Nanobody swaps against a bacterial ABM domain protein

The nanobody covers a mixed surface on a bacterial ABM domain-containing protein: a helical stretch rich in lysine and glutamate, and neighbouring strands where tryptophans lie among charged side chains. Every structure and every effect on binding described here is predicted by computer, and none is measured.

Target: MFLVIWKFEINEKLQKEFEELYGQNGKWVKLFKNDNSYIKTELIKDISQPNIYVTIDHWKSKSIYEKFLKESKVQFEIIDQEGEGLTKSEIKIGWFETLENI

Starting nanobody: QVQLVESGGGLVQAGGSLRLSCAASGRTSRIDAMGWFRQAPGKEREFVAAINWDGGSTYYADSVKGRFTISRDNAKNTVYLQMNSLKPEDTAVYYCAAKYGDSDNADEDYYQYWGQGTQVTVSS

Predicted complex (target, then binder):
Amino acid sequence: MFLVIWKFEINEKLQKEFEELYGQNGKWVKLFKNDNSYIKTELIKDISQPNIYVTIDHWKSKSIYEKFLKESKVQFEIIDQEGEGLTKSEIKIGWFETLENI
Amino acid sequence: QVQLVESGGGLVQAGGSLRLSCAASGRTSRIDAMGWFRQAPGKEREFVAAINWDGGSTYYADSVKGRFTISRDNAKNTVYLQMNSLKPEDTAVYYCAAKYGDSDNADEDYYQYWGQGTQVTVSS
């Protein structure tokens, strides 16, 4: 299983807008669901730092995720531009694979 | 948004050298690989070289192997293309490009962001 993990510091007045865009009924999840290899997104909030969020996107494989990025460039960029004003910073935590065979 | 700005192009004699630079700015945290493509007049754009942002793995078109070297400076969000032993056939507009993910680095359809291009002219 393949995971994409991001950390966001948001503009504190825009928490509801951020949660709407990145949440289960938001435009990111709607875009990802068009691909049968998408599994789920978890949107989580830091208990100690209420303006810090993490997303964990679950995909079947890295290669399938990269093909999705190629095929969805335009829609991806439109949603990405919509969210630019909601965050103060965005940090890629990384791309991860489960260690099922170790 | 990510912006890519190339520099270092110009006119050079055959056998000479040039170094191209590409500075990335904006929301660069999503970039996993950067590369160079080139387009000669009347030809399709072709892959030249690419480098993964993490780990530094490099990829070259057969036509430039041994003559061109791609490198990166992650602190400056900049990639370089050192071009040695230049030939008239290397004359082209050189484009910097950046992508999400680090696979399929020779396929221009995987690149999300493109620079404006810089002219390299190699005279005989």

Numbering runs sequentially along each chain and follows no antibody scheme. Swaps are always in the binder, and each mutant is built on and compared with the working design, the best so far.

At the start, the binder's CDR1 loop sets Arg27 and Arg30 against target Asp80 and Glu90. Its CDR3 loop follows the helical stretch from target Lys62 to Glu77, with binder Tyr100 resting on target Leu69 and Phe76.

1. With R27Y, G101E, D107E and Y113E, computed binding goes down sharply. No reliable pose emerges, so only the old contacts offer clues. Tyrosine cannot replace the salt bridges from binder Arg27 to target Asp80 and Glu90. The new Glu101 and Glu113 may also be repelled by target Glu66 and Glu77.

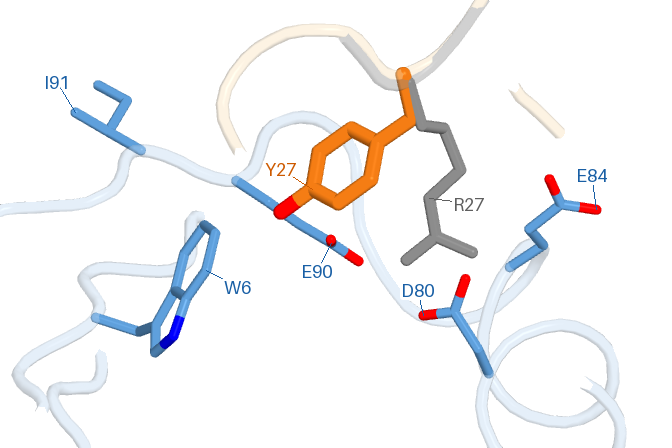
R27Y overlaid on the earlier pose near target Asp80, Glu84 and Glu90, with the old side chain gray, the new one orange and target residues blue. Only one of the repeated predictions is pictured each time, with dashes for its possible hydrogen bonds; some don't hold up in repeat predictions, and the text doesn't count them.

2. D32Q, W53I and Y110G are predicted to stabilize the complex, and this mutant becomes the working design. In CDR1, Gln32 trades aspartate's salt bridge with target Lys92 for a hydrogen bond and packs against both Lys92 and Trp95. Binder Asp54 picks up a salt bridge to that lysine, and binder Arg30 reaches target Phe76. Position 53 has no lasting contact before or after, while Gly110 largely gives up target Lys70. The added packing may explain the gain, though no swap is isolated.

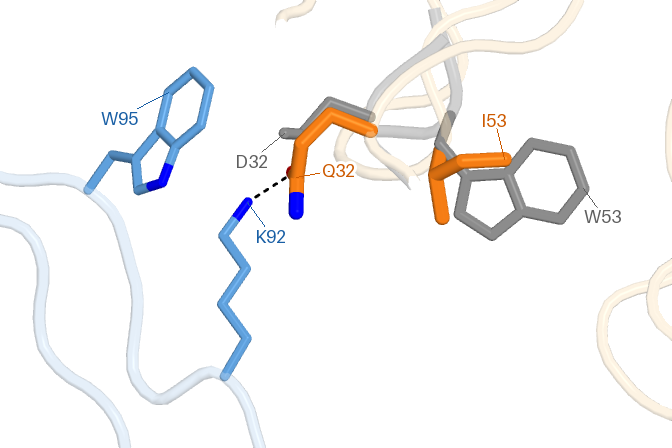
D32Q and W53I, with target Lys92 and Trp95.

3. The mutant carrying S29Y, Y100L and Y113H comes out far behind in the prediction, with its placement uncertain. In the working design, binder Ser29 lies against target Trp6 and hydrogen-bonds to Glu90, where a ring may not fit. Binder Tyr100 and Tyr113 both hydrogen-bond to target Glu77, which leucine cannot do and the shorter histidine may struggle to do.

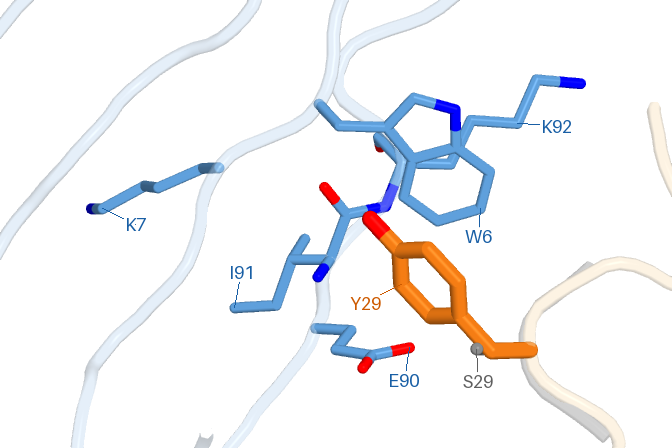
S29Y overlaid on the earlier pose, near target Trp6 and Glu90.

4. Predicted affinity decreases steeply with Y100G, D102V and Y111G, and no dependable pose remains. Gly100 removes the ring that covers target Leu69 and Phe76, and Val102 cannot form a salt bridge with target Lys62. The added glycines may also loosen CDR3.

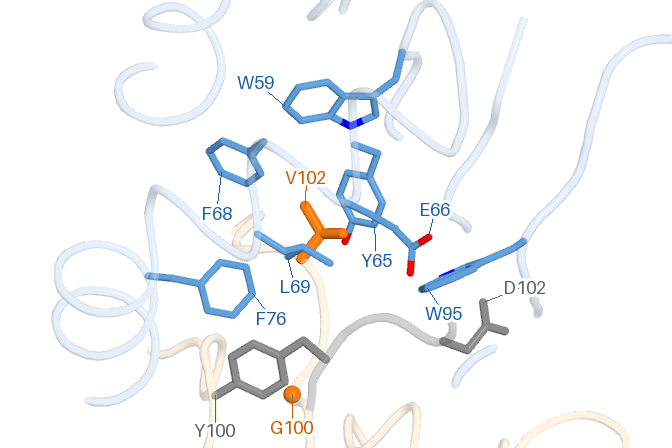
D102V and Y100G overlaid on the earlier pose, with target Glu66, Leu69, Phe76 and Trp95.

5. S29I, D104K, G110F and Q112D together are predicted to destabilize the complex greatly. Ile29 still touches target Trp6 and Glu90 but makes no hydrogen bond. Phe110 packs on target Lys70, Asp112 stays against target Lys73, and Lys104 finds no steady partner. Elsewhere, binder Asp107 loses its salt bridge to Lys70, Asp109 its backbone bond to Lys73, and Gln1 its contact with target Gln81. These changes do not clearly account for so large a drop.

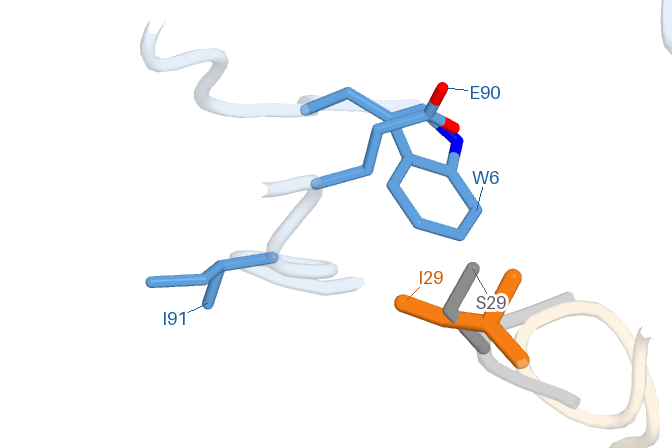
S29I beside target Trp6, Glu90 and Ile91.

6. For R27S, S29N, D107E and D109W, computed binding goes down a long way, and the pose is unresolved. Serine lacks the charge and reach that let binder Arg27 pair with target Asp80 and Glu90, a plausible cause. Glu107 keeps the charge that faces target Lys70, while Trp109 adds bulk where the loop makes a backbone bond with target Lys73.

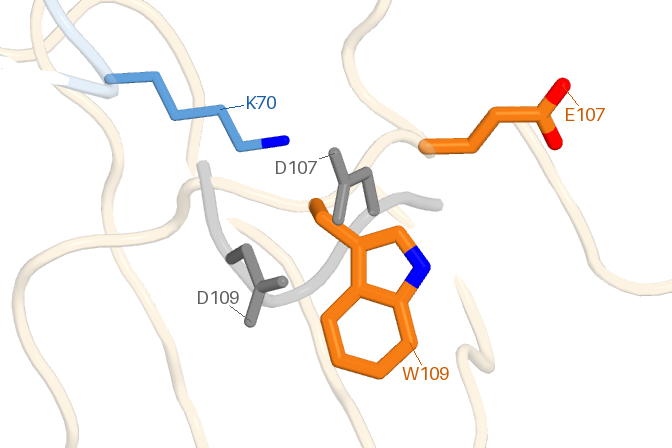
D109W and D107E overlaid on the earlier pose, near target Lys70.

7. Combining S29H, Q32K and S103H decreases predicted affinity substantially, leaving no trustworthy pose. Lys32 brings a positive charge to a site that hydrogen-bonds with target Lys92. The histidines may crowd spots where small serines bond to the target, Ser29 to Glu90 and Ser103 to Lys62 and Glu66.

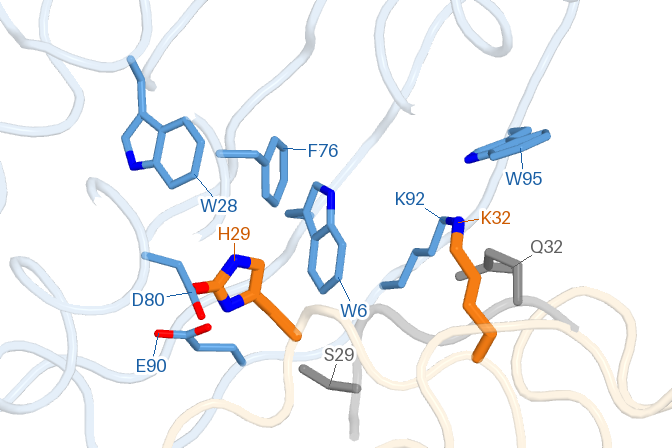
S29H and Q32K, with target Trp6, Glu90, Lys92 and Trp95.

8. D54Y, D107G, Y111F and Y113K put the mutant far behind in the prediction, without a settled placement. Binder Asp54 and Asp107 can no longer pair with target Lys92 and Lys70. Lys113 would complement target Glu77 in charge but lacks the ring that packs there, so charge matching alone does not appear to rescue this set.

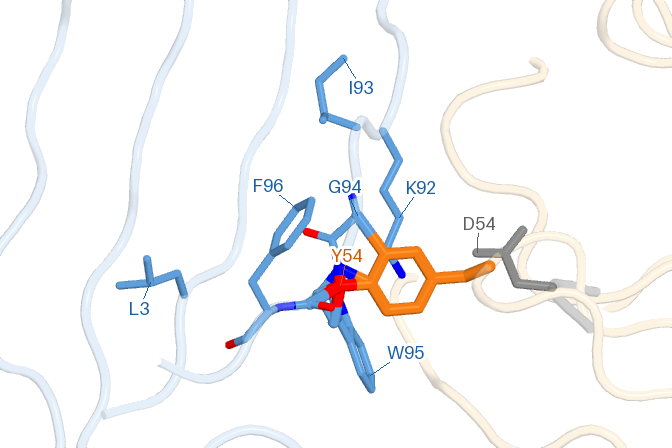
D54Y near target Lys92, Ile93, Gly94 and Trp95.

9. R30F, Y100R, D102N and S103T are predicted to destabilize the complex severely, and the new contacts cannot be read reliably. Binder Arg30 both packs on target Trp6 and Phe76 and forms a salt bridge with Asp80, whereas phenylalanine could only pack. Arg100 puts a charge by target Leu69 and Phe76, and Asn102 neutralizes the partner of target Lys62.

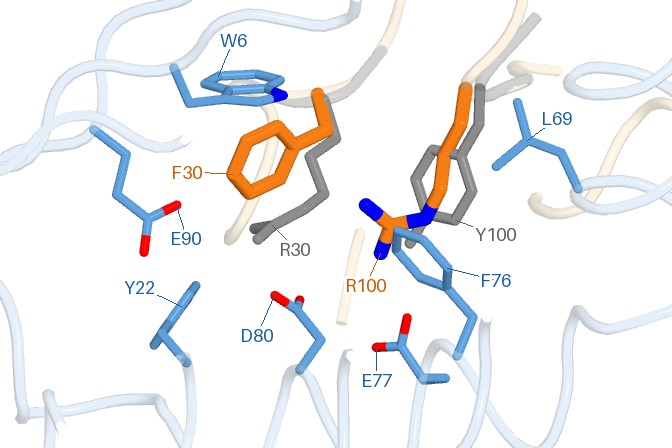
R30F and Y100R overlaid on the earlier pose, among target Trp6, Leu69, Phe76 and Asp80.

10. Computed binding goes down heavily with Y100I, D102G, S103L and Q112D, and no convincing pose is found. The swaps at 100, 102 and 103 remove the side-chain groups that bond to target Glu77, Lys62 and Glu66. Hydrophobic bulk is probably a poor substitute along this charged stretch.

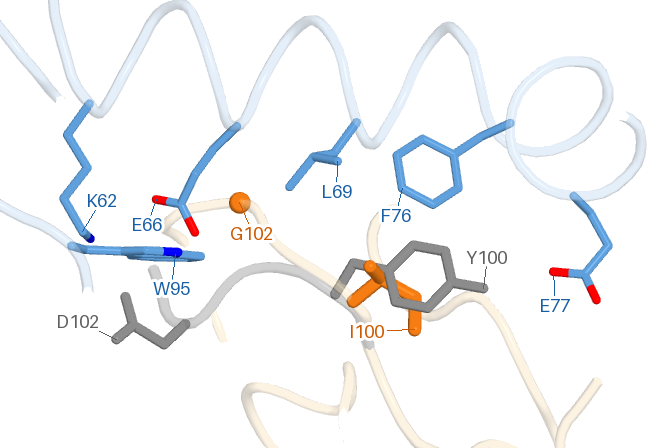
Y100I and D102G overlaid on the earlier pose, with target Lys62, Leu69, Phe76 and Glu77.

11. With Q32G, D54S and Q112Y, the prediction places the mutant far behind and leaves its pose in doubt. Gly32 has no side chain to meet target Lys92 or Trp95, and Ser54 drops the salt bridge to Lys92, so that lysine may go unpartnered. Tyr112 adds a ring where glutamine bonds to the backbone of target Lys73.

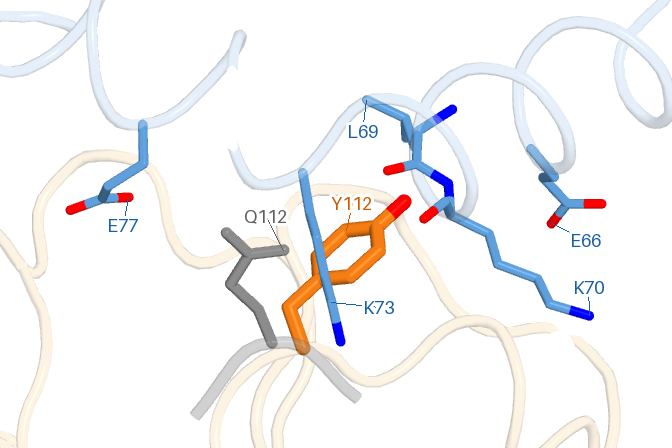
Q112Y near target Lys70, Lys73 and Glu77.

12. S29L, Y111I and Y113N bring a large decrease in predicted affinity and no clear pose. Leu29 puts a larger, nonpolar group by target Trp6 and Glu90, and Asn113 may be too short for target Glu77. The bond from position 111 to target Lys73 involves backbone, so the effect of isoleucine is harder to infer.

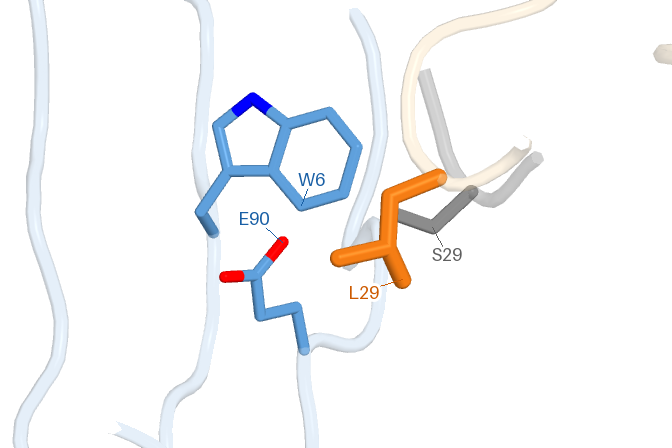
S29L overlaid on the earlier pose, beside target Trp6 and Glu90.

13. Making G101Y, S103D and Y113D is predicted to destabilize the complex strongly, and the placement is unreliable. Asp103 and Asp113 replace hydrogen-bond donors to target Glu66 and Glu77 with like charges. Tyr101 may be too large for the spot where glycine just grazes target Glu66, Leu69 and Trp95.

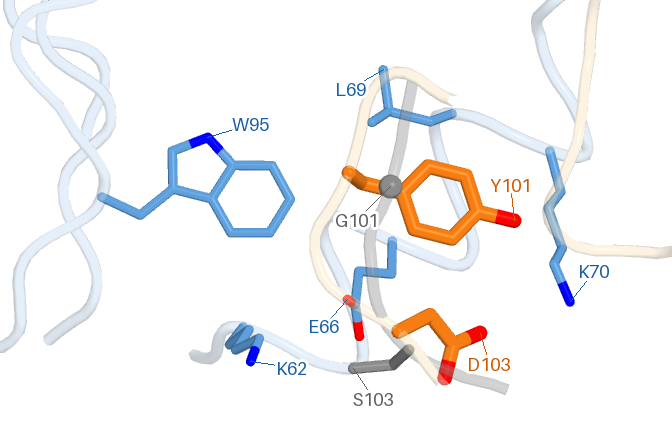
G101Y and S103D, with target Lys62, Glu66, Leu69 and Trp95.

14. With D54Q, N105L and Q112D, computed binding goes up, and the working design takes on all three swaps. In CDR2, Gln54 exchanges the salt bridge with target Lys92 for a hydrogen bond to the backbone of target Ile93. Asp112 lies against target Lys73, a suitable charge match, and Leu105 makes no lasting contact. Binder Arg30 gains a backbone bond to Lys92, and Tyr100 packs on Lys73 and target Glu77, while Gln32 stops packing on Lys92. The bonds from binder Asp107 and Asp109 vanish as in mutant 5, so they seem dispensable. Q112D also appears in mutants 5 and 10, which shows how much its fate depends on the accompanying swaps.

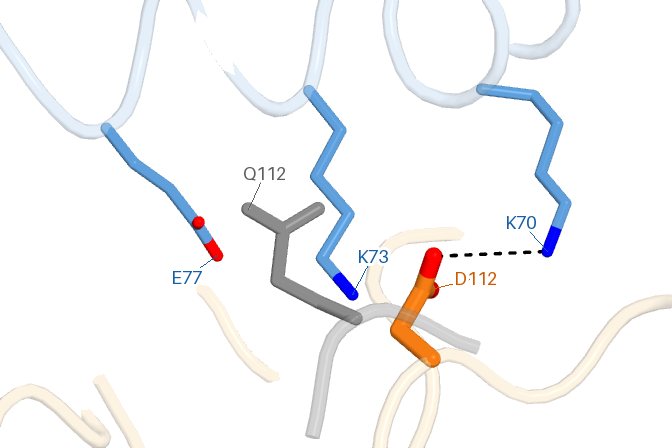
Q112D beside target Lys70, Lys73 and Glu77.

15. Predicted affinity decreases markedly for I31L, Q32N and Y100A, with no credible pose. Alanine cannot reproduce binder Tyr100's packing on target Leu69, Lys73, Phe76 and Glu77, or its hydrogen bond to Glu77. Asn32 keeps the amide but may fall short of target Lys92 and Trp95. Binder Ile31 hardly meets the target to begin with.

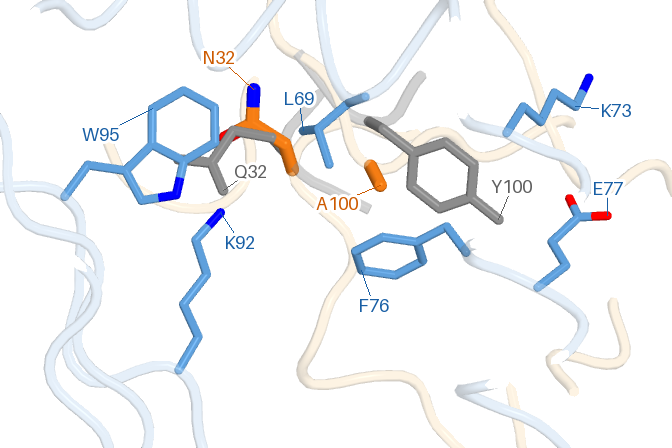
Y100A and Q32N, with target Leu69, Phe76, Glu77, Lys92 and Trp95.

16. K99S, G101T, D102E and Y111W come out ahead in the prediction and pass into the working design. Thr101 packs on target Glu66, Leu69 and Lys70 as binder Tyr100 lets go of Leu69, which suggests room for a modest side chain here. The longer Glu102 keeps the salt bridge to target Lys62, adds packing against it, and no longer holds its charge close to Glu66. Binder Lys99 has by now lost its starting salt bridge to Glu66, and neither Ser99 nor Trp111 touches the target steadily. Better filling and less repulsion are likely contributors, though their shares are unknown.

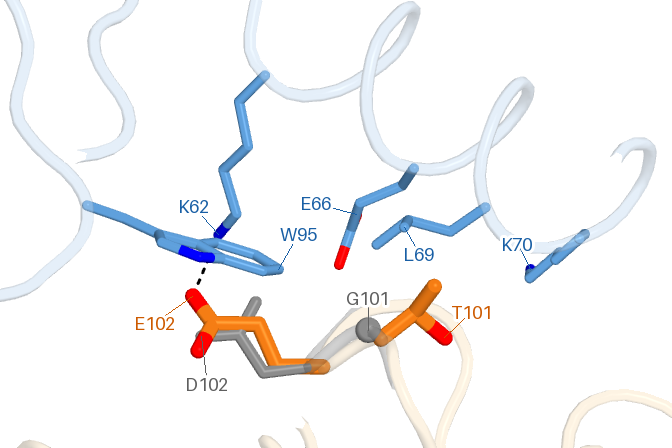
D102E and G101T, with target Lys62, Glu66, Leu69, Lys70 and Trp95.

The best design overall is mutant 16, which also carries the swaps from mutants 2 and 14. It comes out far ahead of the start in the prediction, with a confidently modelled interface.

Final nanobody: QVQLVESGGGLVQAGGSLRLSCAASGRTSRIQAMGWFRQAPGKEREFVAAINIQGGSTYYADSVKGRFTISRDNAKNTVYLQMNSLKPEDTAVYYCAASYTESDLADEDGWDYWGQGTQVTVSS

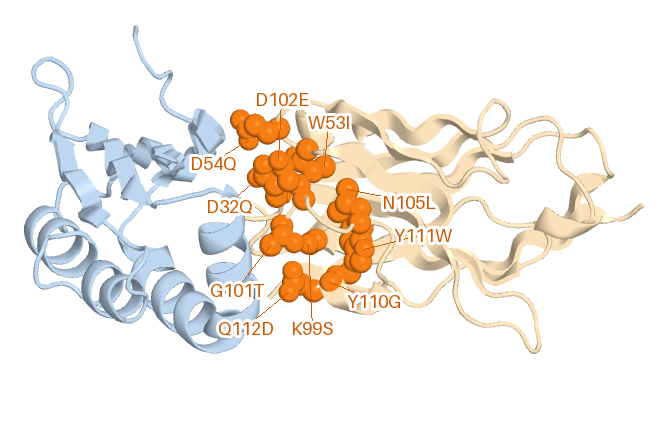
The whole final complex, with the target pale blue, the binder pale orange and side chains that differ from the start as orange spheres.

The predictions favor a binder that combines packing with polar bonds, although the grouped swaps leave each position's role an inference. In CDR1, they favor Arg27 facing target Asp80 and Glu90, Arg30 pairing with Asp80 while lying on target Trp6, Trp28 and Phe76, and a small serine at 29. Glutamines at binder 32 and 54 suit the target strand from Lys92 to Trp95.

In CDR3, the predictions favor tyrosines at 100 and 113 bonding to target Glu77, with Tyr100 also covering target Phe76. They favor a compact threonine at 101, a serine at 103 bonding to target Glu66, and acids at 102 and 112, which in the final design form salt bridges with target Lys62 and Lys73. They weigh against removing those arginines or tyrosines, enlarging 29 or 103, putting a ring at 101, and placing acids at 101, 103 or 113, close to the target's glutamates.